Substitutions in a minibinder against a Cellulomonas histidine kinase

The target was the dimerization and phosphoacceptor region of a histidine kinase from Cellulomonas.

Target sequence: MTTVALALSAHEARATLAAHRVDVLLCVTCDEPLELSPRLGADRELRALAEAADARVLDLADLLSGQHPLAWGAADLPHDEPRVRAALGDVTAFVLPPQDAAARGVAEVLRAVYPDARVRTSDGHDVPAGPVPRVAATRPRGVRRVLRAARVRLHEVVVLAAAWRDLSPRRRGPA

Starting binder sequence: MRRRRTLAEASREALRQLRWRGKLQYLAAIGRGNRNPPPPDSPEMIAAQKDFLVAVIREELEESR

A model of the two together, with the target as the first chain:
Amino acid sequence: MTTVALALSAHEARATLAAHRVDVLLCVTCDEPLELSPRLGADRELRALAEAADARVLDLADLLSGQHPLAWGAADLPHDEPRVRAALGDVTAFVLPPQDAAARGVAEVLRAVYPDARVRTSDGHDVPAGPVPRVAATRPRGVRRVLRAARVRLHEVVVLAAAWRDLSPRRRGPA
Amino acid sequence: MRRRRTLAEASREALRQLRWRGKLQYLAAIGRGNRNPPPPDSPEMIAAQKDFLVAVIREELEESR
Repeated sequence: MTTVALALSAHEARATLAAHRVDVLLCVTCDEPLELSPRLGADRELRALAEAADARVLDLADLLSGQHPLAWGAADLPHDEPRVRAALGDVTAFVLPPQDAAARGVAEVLRAVYPDARVRTSDGHDVPAGPVPRVAATRPRGVRRVLRAARVRLHEVVVLAAAWRDLSPRRRGPA
Repeated sequence: MRRRRTLAEASREALRQLRWRGKLQYLAAIGRGNRNPPPPDSPEMIAAQKDFLVAVIREELEESR
């Protein structure tokens, strides 16, 4: 039996661990404090909170590998089920912060892996099932897998090349 | 502790963070009930992704010795 808490910040983790017994703290450890995610930089504090509560810390980023690298609207999350079960075990309950849309999105995805798990907010309310996401149910295979991988690589090259041009503020003739 | 990164290393880290940011934005859209977030290859999204990479690469290169 495993209770998993979803925490995307030290504030969320603190509130959840104060109210619930948790076996795993599933956290986001984005390494860059660029103000694009206010939860960045909380990794050391999250580990200290989990240790005090005898909870194991697991990085959400390591769980959700295999997604389209630059997609934010087309994730193949259900096909990662064996990886998720290996990392989390037999999950019976999820606890999430009451007003965090990303944490709620994680719960919706993981509900496909653990359909019998209870999902509750840290303040004790049941979380009803949300709308089913319209995402690919399976990974593309064969030629489609190759074409998708090539498209992703091309996109990354285009965006990175544009970034490199901006990092070079003076124009160059041939360079 | 560790020496600061080359441009190649900083770019690799910036791409790693961009990928995670995209996943978080997708998850937040699902949590809000939006099943069709905007495509990543629209001009506005590419510009935002580029700006994010520039910011991360600059910080990775500016980390002092």

Every gain, loss and unchanged result described here was computed rather than measured, as was every structure.

The first design put arginine in place of the binder's Leu27, a first-helix residue that rested against the target's Gly105 and Val106. Predicted binding was weaker, and the starting binder remained the incumbent. The arginine found no consistent partner and the binder shifted, probably because this nonpolar patch could not compensate a charged group for its loss of water.

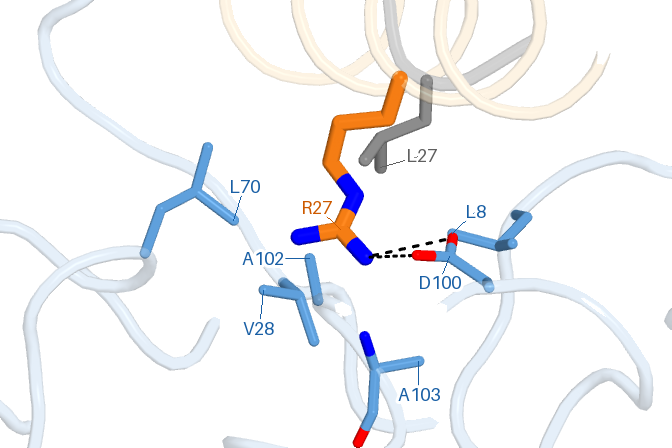
Arginine (orange) in place of Leu27 (gray), with the old binder overlaid on the new pose and target residues including Leu8, Val28 and Ala102 in blue. Throughout, dashed lines are the polar contacts of just the one model drawn; some don't hold up in repeat predictions, and the text doesn't count them.

The next design combined glutamate in place of Arg19, methionine in place of Ile46 and alanine in place of Lys50. Arg19 had touched the target's Pro69 and formed a salt bridge with its Glu156. On the second helix, Ile46 had met target His155, while Lys50 lay along target Ala162 and Ala163 and paired with Asp166. The modelled interface deteriorated severely, and the binder could no longer be placed reliably. Removing the partners of both target acids, and bringing a like charge toward Glu156, was a plausible cause, although no substitution was tested alone.

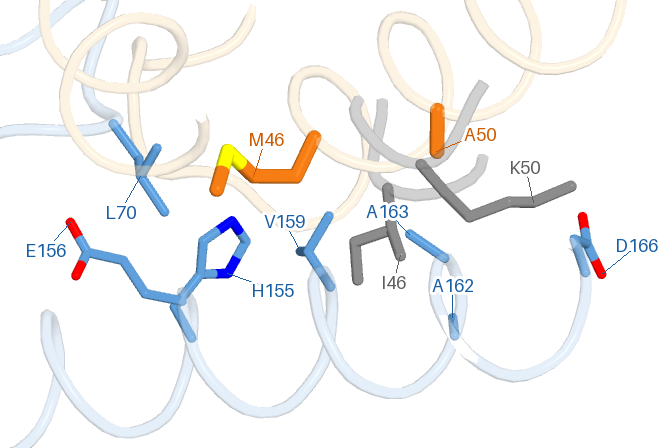
Alanine in place of Lys50 and methionine in place of Ile46, overlaid on the earlier pose near target His155, Ala162, Ala163 and Asp166.

Another design carried tyrosine in place of Arg19, methionine in place of Gly22 and histidine in place of Ile30, all on the first helix. Arg19 was the partner of target Glu156, Gly22 grazed target Trp72, and Ile30 lay against target Gly105, Glu108 and Pro133. The set was expected to reduce affinity. The binder adopted a different pose, in which Tyr19 only brushed target Arg148 and neither Met22 nor His30 held a contact. The lost salt bridge and lost packing may both have contributed.

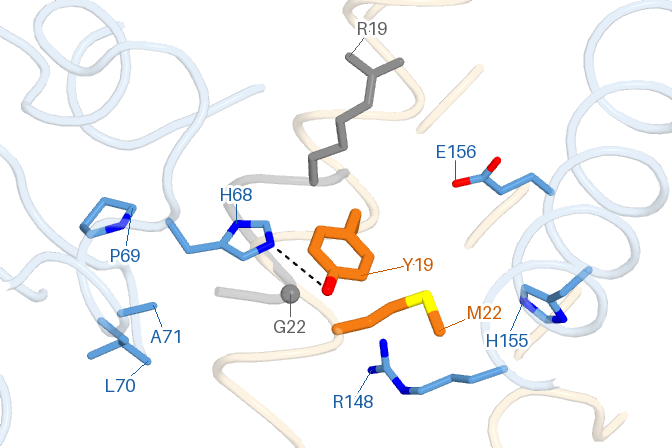
Tyrosine in place of Arg19 and methionine in place of Gly22, with target residues including Pro69, Arg148 and Glu156.

Arginine in place of Glu13, leucine in place of Gln17 and phenylalanine in place of Leu27 were then tried together. Glu13 had no regular partner, Gln17 touched target Glu32, and Leu27 met target Gly105 and Val106. Predicted binding was stronger, and this design became the incumbent. Arg13 skimmed target Leu40, and Leu17 settled against target Leu36. Phe27 kept the old leucine's partners and also reached the target's Leu60, Leu64, Trp72, Ala102 and Val109. The larger ring appeared to fill a hydrophobic pocket that leucine had only partly occupied, but its share of the gain could not be separated from those of the other substitutions.

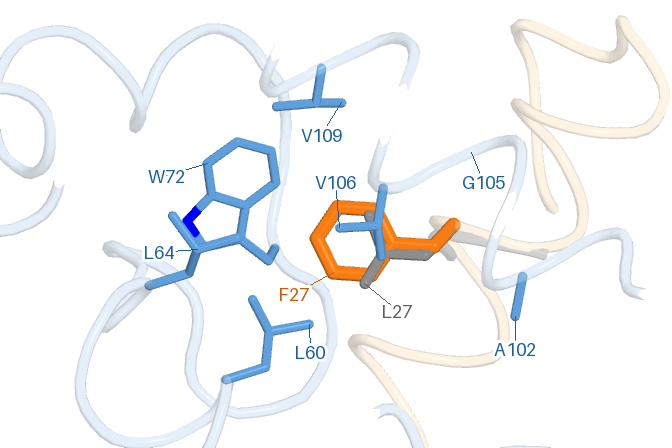
Phenylalanine in place of Leu27, among target Leu60, Leu64, Trp72, Ala102, Gly105, Val106 and Val109.

On that background came glutamate in place of Lys23, phenylalanine in place of Leu24 and histidine in place of Phe27. Lys23 had hydrogen-bonded to the backbone of target Leu64 and leaned on target Trp72, Leu24 had touched target Thr29, and Phe27 had occupied the pocket. The combination was predicted to be very harmful. The binder moved, leaving His27 without a stable contact and Glu23 just grazing target Leu70, although Phe24 reached target Leu60 and Val106. Histidine was probably too polar for the pocket, and a charged glutamate side chain cannot donate a hydrogen bond to a backbone carbonyl as lysine can.

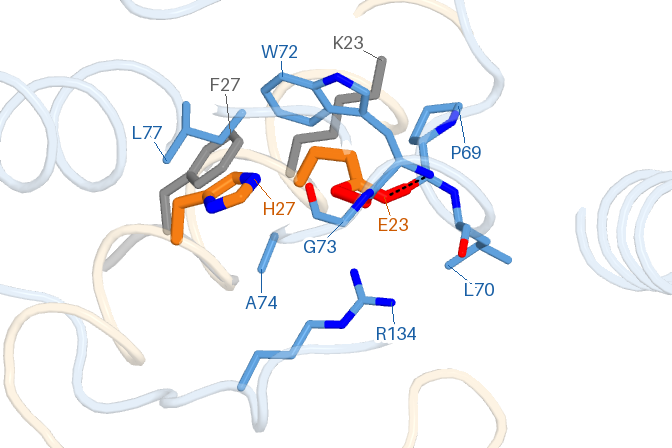
Histidine in place of Phe27 and glutamate in place of Lys23, with the old binder overlaid on the new pose near target Pro69, Leu70 and Trp72.

Tyrosine in place of Leu17 changed the first-helix residue that lay against target Leu36. Predicted binding was about the same, so the incumbent stayed. The tyrosine met target Cys30 and Leu34 instead, and the binder's Arg13 gained a salt bridge to target Glu32. One set of contacts seemed to have been traded for another of similar worth.

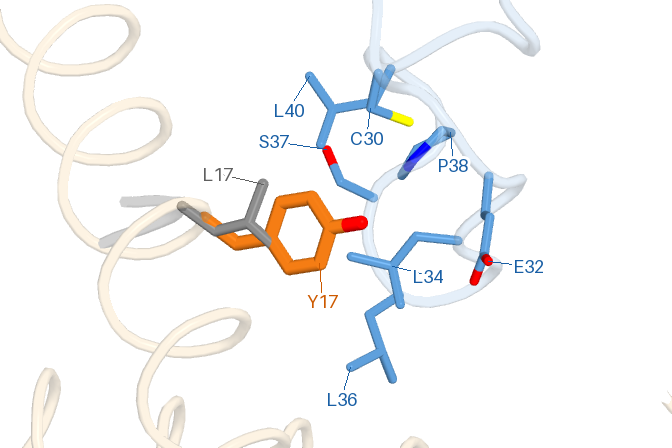
Tyrosine in place of Leu17, with target residues including Cys30, Glu32, Leu34 and Leu36.

The following design had tryptophan in place of Leu7, asparagine in place of Arg13 and tryptophan in place of Leu24. The old residues had touched the target's Trp164, Leu40 (only faintly) and Thr29, respectively. The modelled interface deteriorated. Each new side chain found target partners: Trp7 met Trp164 and Leu167, Asn13 met Leu34, and Trp24 met Leu8 and Ala102. However, the binder's Phe27 lost target Trp72, and its Pro40 lost target His68. The added bulk may have made new contacts at the expense of the existing fit.

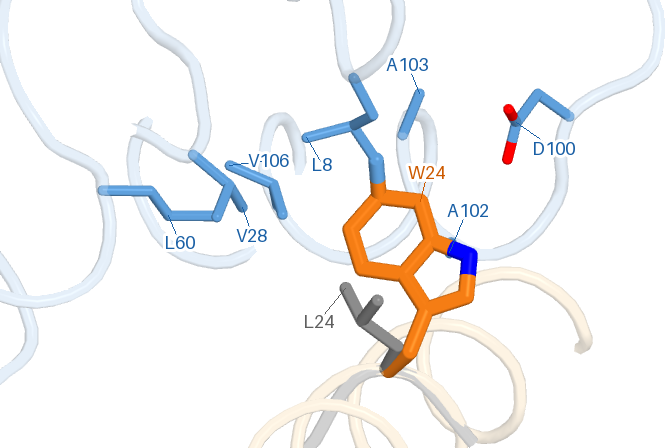
Tryptophan in place of Leu24, with target residues including Leu8, Val28 and Ala102.

Isoleucine in place of Leu17 again altered the binder's contact with target Leu36. This substitution was expected to reduce affinity. The isoleucine touched target Pro33 rather than Leu36. Since leucine and the larger tyrosine had fared alike, shape was a likelier cause than size: isoleucine branches next to the backbone, which restricts how it can point from a helix.

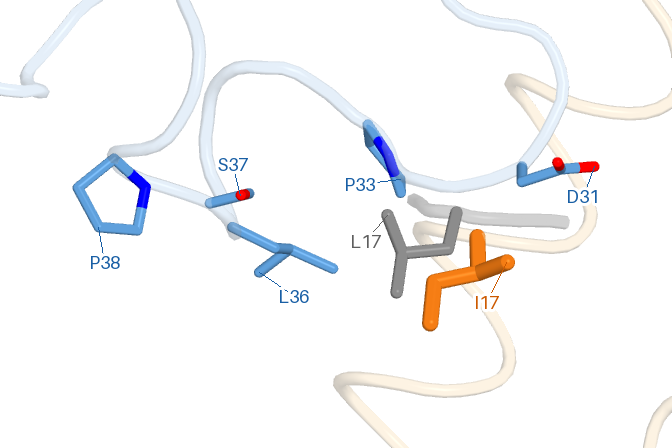
Isoleucine in place of Leu17, with target residues including Asp31, Pro33 and Leu36.

Next, aspartate in place of Phe27 exchanged the ring that sat among the target's Leu60, Leu64, Trp72 and Val106. Predicted binding was much weaker. The aspartate made only glancing contact with target His68 and Leu70, and as the binder shifted, its Tyr26 left target Trp72 and its Ala28 left target Ala101 and Ala102. A short, charged side chain presumably could neither fill the pocket nor tolerate burial there.

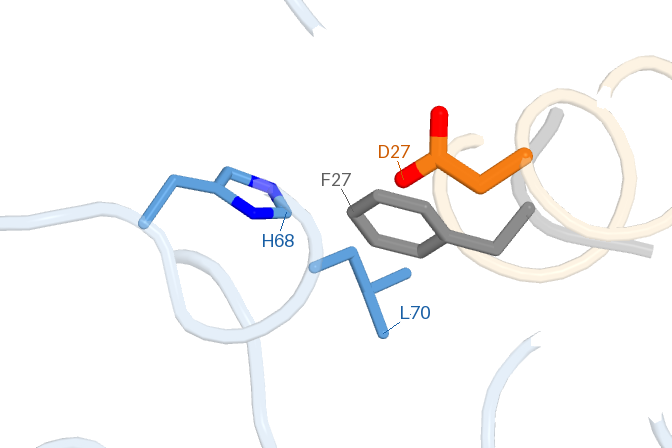
Aspartate in place of Phe27, with the old binder overlaid on the new pose beside target His68 and Leu70.

Asparagine in place of Gln49 shortened a second-helix side chain that hydrogen-bonded to target His155. It was predicted to be harmless but brought no clear gain, and it was not kept. Asn49 preserved the bond and also touched target Val159, while the binder's loop gained contacts through Asp41 and lost the one through Pro40. Either amide apparently had enough reach for the histidine.

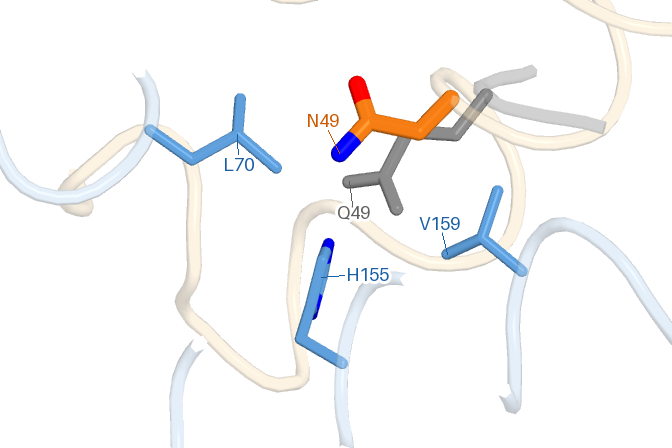
Asparagine in place of Gln49, with target Leu70, His155 and Val159.

Farther along the second helix, glutamate was put in place of Arg58, which had rested on target Leu167. The modelled interface improved, and the design became the new incumbent. Glu58 kept that contact, reached target Arg171 and hydrogen-bonded to the backbone of target Ser168. An acid probably suited the neighbourhood of Arg171 better than another positive charge, and it could accept a bond from a backbone amide. Distant contacts changed too. The binder's Lys23 gained hydrogen bonds to the backbone of target His68 and Leu70, while some packing was lost, including that of binder Tyr26 on target Trp72.

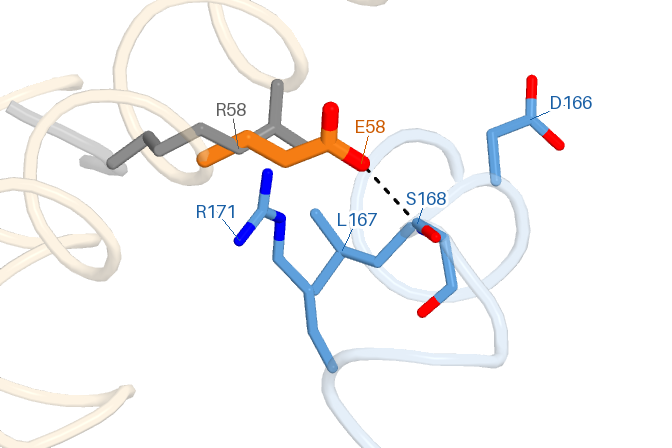
Glutamate in place of Arg58, with target Asp166, Leu167, Ser168 and Arg171.

With Glu58 carried forward, histidine was tried in place of Tyr26, a first-helix residue that now lay against target Ala71. The substitution was expected to reduce affinity sharply. His26 held no lasting contact, the binder slid, and its Lys23 lost hydrogen bonds to the backbone of target Ser65 and His68. The larger tyrosine ring may have braced the helix against this target loop more than its modest contact suggested.

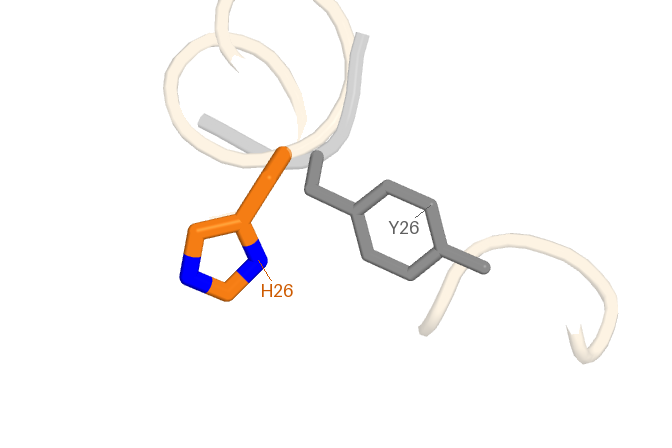
Histidine in place of Tyr26, with the old binder overlaid on the new pose and no target residue near enough to be drawn.

Tyrosine in place of Phe27 added a hydroxyl to the ring that touched target Leu64, Trp72, Ala102, Val106 and Val109. The modelled interface deteriorated greatly. The ring stayed against the target helix bearing Val106 but lost Leu64 and Trp72, and the binder's Leu18 and Lys23 gave up contacts with the neighbouring target loop. The pocket probably lacked room or a polar partner for the hydroxyl, in keeping with the other polar residues tried here.

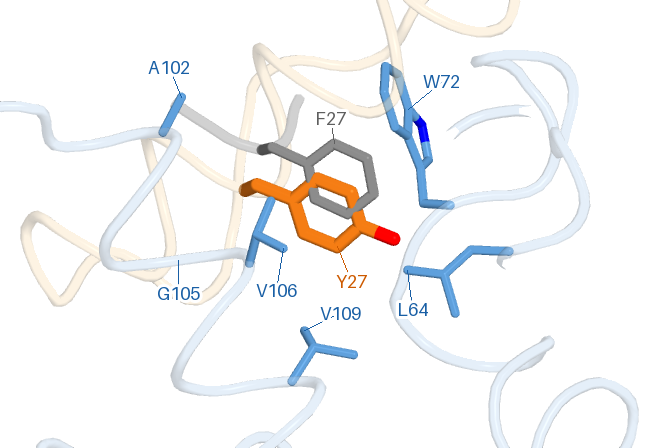
Tyrosine in place of Phe27, with target Leu64, Trp72, Ala102, Gly105, Val106 and Val109.

Lysine was then put in place of Ser11, a first-helix residue that touched target Leu160 and hydrogen-bonded to target Trp164. Predicted binding was far weaker. The lysine still met Leu160 but lost the hydrogen bond, and elsewhere the binder's Glu58 parted from target Arg171 and its Lys23 lost the bond to target His68. A long, charged side chain was probably a poor fit where a small hydroxyl had tucked between bulky residues.

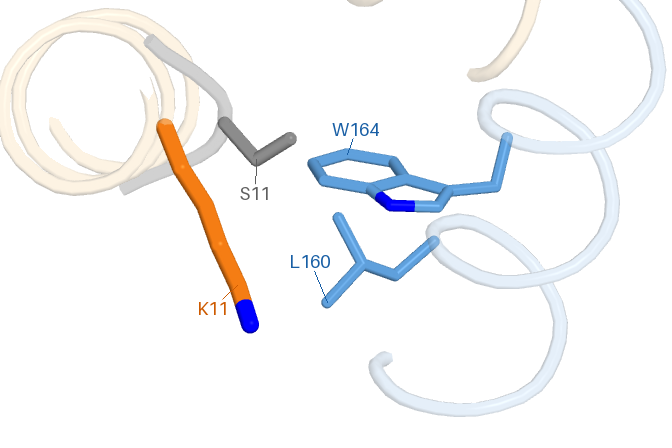
Lysine in place of Ser11, with target Leu160 and Trp164.

A design on the second helix brought isoleucine in place of Gln49, tryptophan in place of Leu53 and tyrosine in place of Glu58. Gln49 had engaged target Leu70 and His155, Leu53 had nestled among target Val159, Leu160 and Ala163, and Glu58 had met target Leu167, Ser168 and Arg171. Together the substitutions were predicted to be highly harmful. No dependable pose emerged from which to read new contacts. Crowding by tryptophan and the loss of the polar interactions on either side were both possible causes.

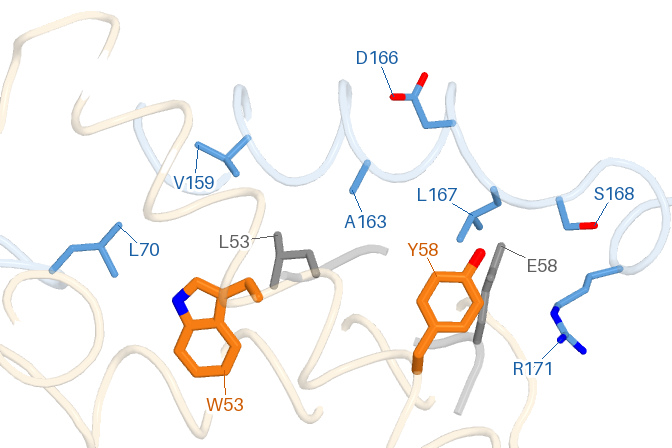
Tryptophan in place of Leu53 and tyrosine in place of Glu58, overlaid on the earlier pose near target Val159, Ala163, Leu167 and Arg171.

Methionine in place of Ala28 lengthened a first-helix side chain that faced target Ala101 and Ala102. A large loss of affinity was predicted. Met28 touched the same alanines, so its own contacts did not explain the result. The binder's Lys23, however, lost its hydrogen bonds to the backbone of target Ser65, His68 and Leu70, which suggested that the extra bulk had disturbed the seating of the helix.

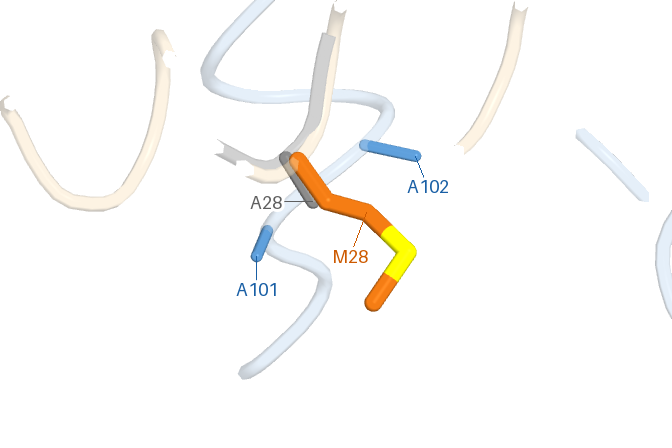
Methionine in place of Ala28, with target Ala101 and Ala102.

The best design overall carried arginine in place of Glu13, leucine in place of Gln17, phenylalanine in place of Leu27 and glutamate in place of Arg58. Its predicted binding was much stronger than that of the starting binder, and its interface was modelled with confidence.

Best binder sequence: MRRRRTLAEASRRALRLLRWRGKLQYFAAIGRGNRNPPPPDSPEMIAAQKDFLVAVIEEELEESR

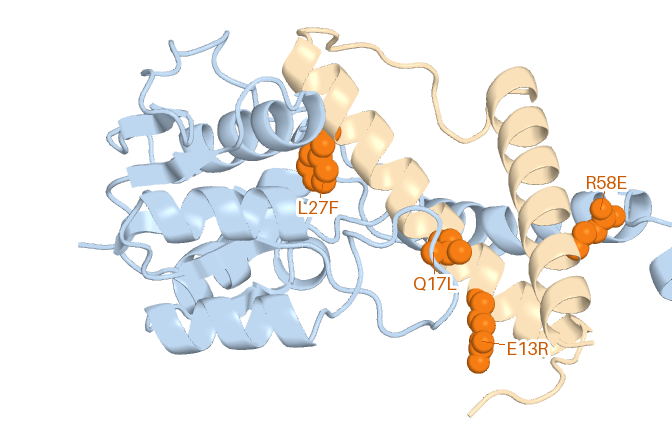
The whole final complex, with the target in pale blue, the binder in pale orange and the side chains that differ from the start as orange spheres.

On the binder's first helix, the predictions favored a large, nonpolar ring at position 27, seated among the target's Leu64, Trp72, Val106 and Val109. Phenylalanine served, whereas arginine, aspartate and even tyrosine were each predicted to be harmful on their own. Around it, they favored a small residue at 28, tyrosine over histidine at 26, and a small hydrogen-bonding residue at 11 beside target Trp164. Position 17 accepted leucine or tyrosine more readily than isoleucine. The hydrogen bonds from binder Lys23 to the target loop around His68 looked worth preserving, since several much poorer designs lost some of them, although Lys23 was never changed alone.

On the second helix, the predictions favored an acid at 58 near target Arg171, and accepted either amide at 49 for target His155. Support for a medium-sized hydrophobic residue at 53, and for positive charges at binder positions 19 and 50 opposite target Glu156 and Asp166, came only from contacts and combined substitutions. The changes to avoid, by these predictions, were polar groups in the hydrophobic pocket, long side chains at positions 11 and 28, and probably the removal of charges that complemented the target's own.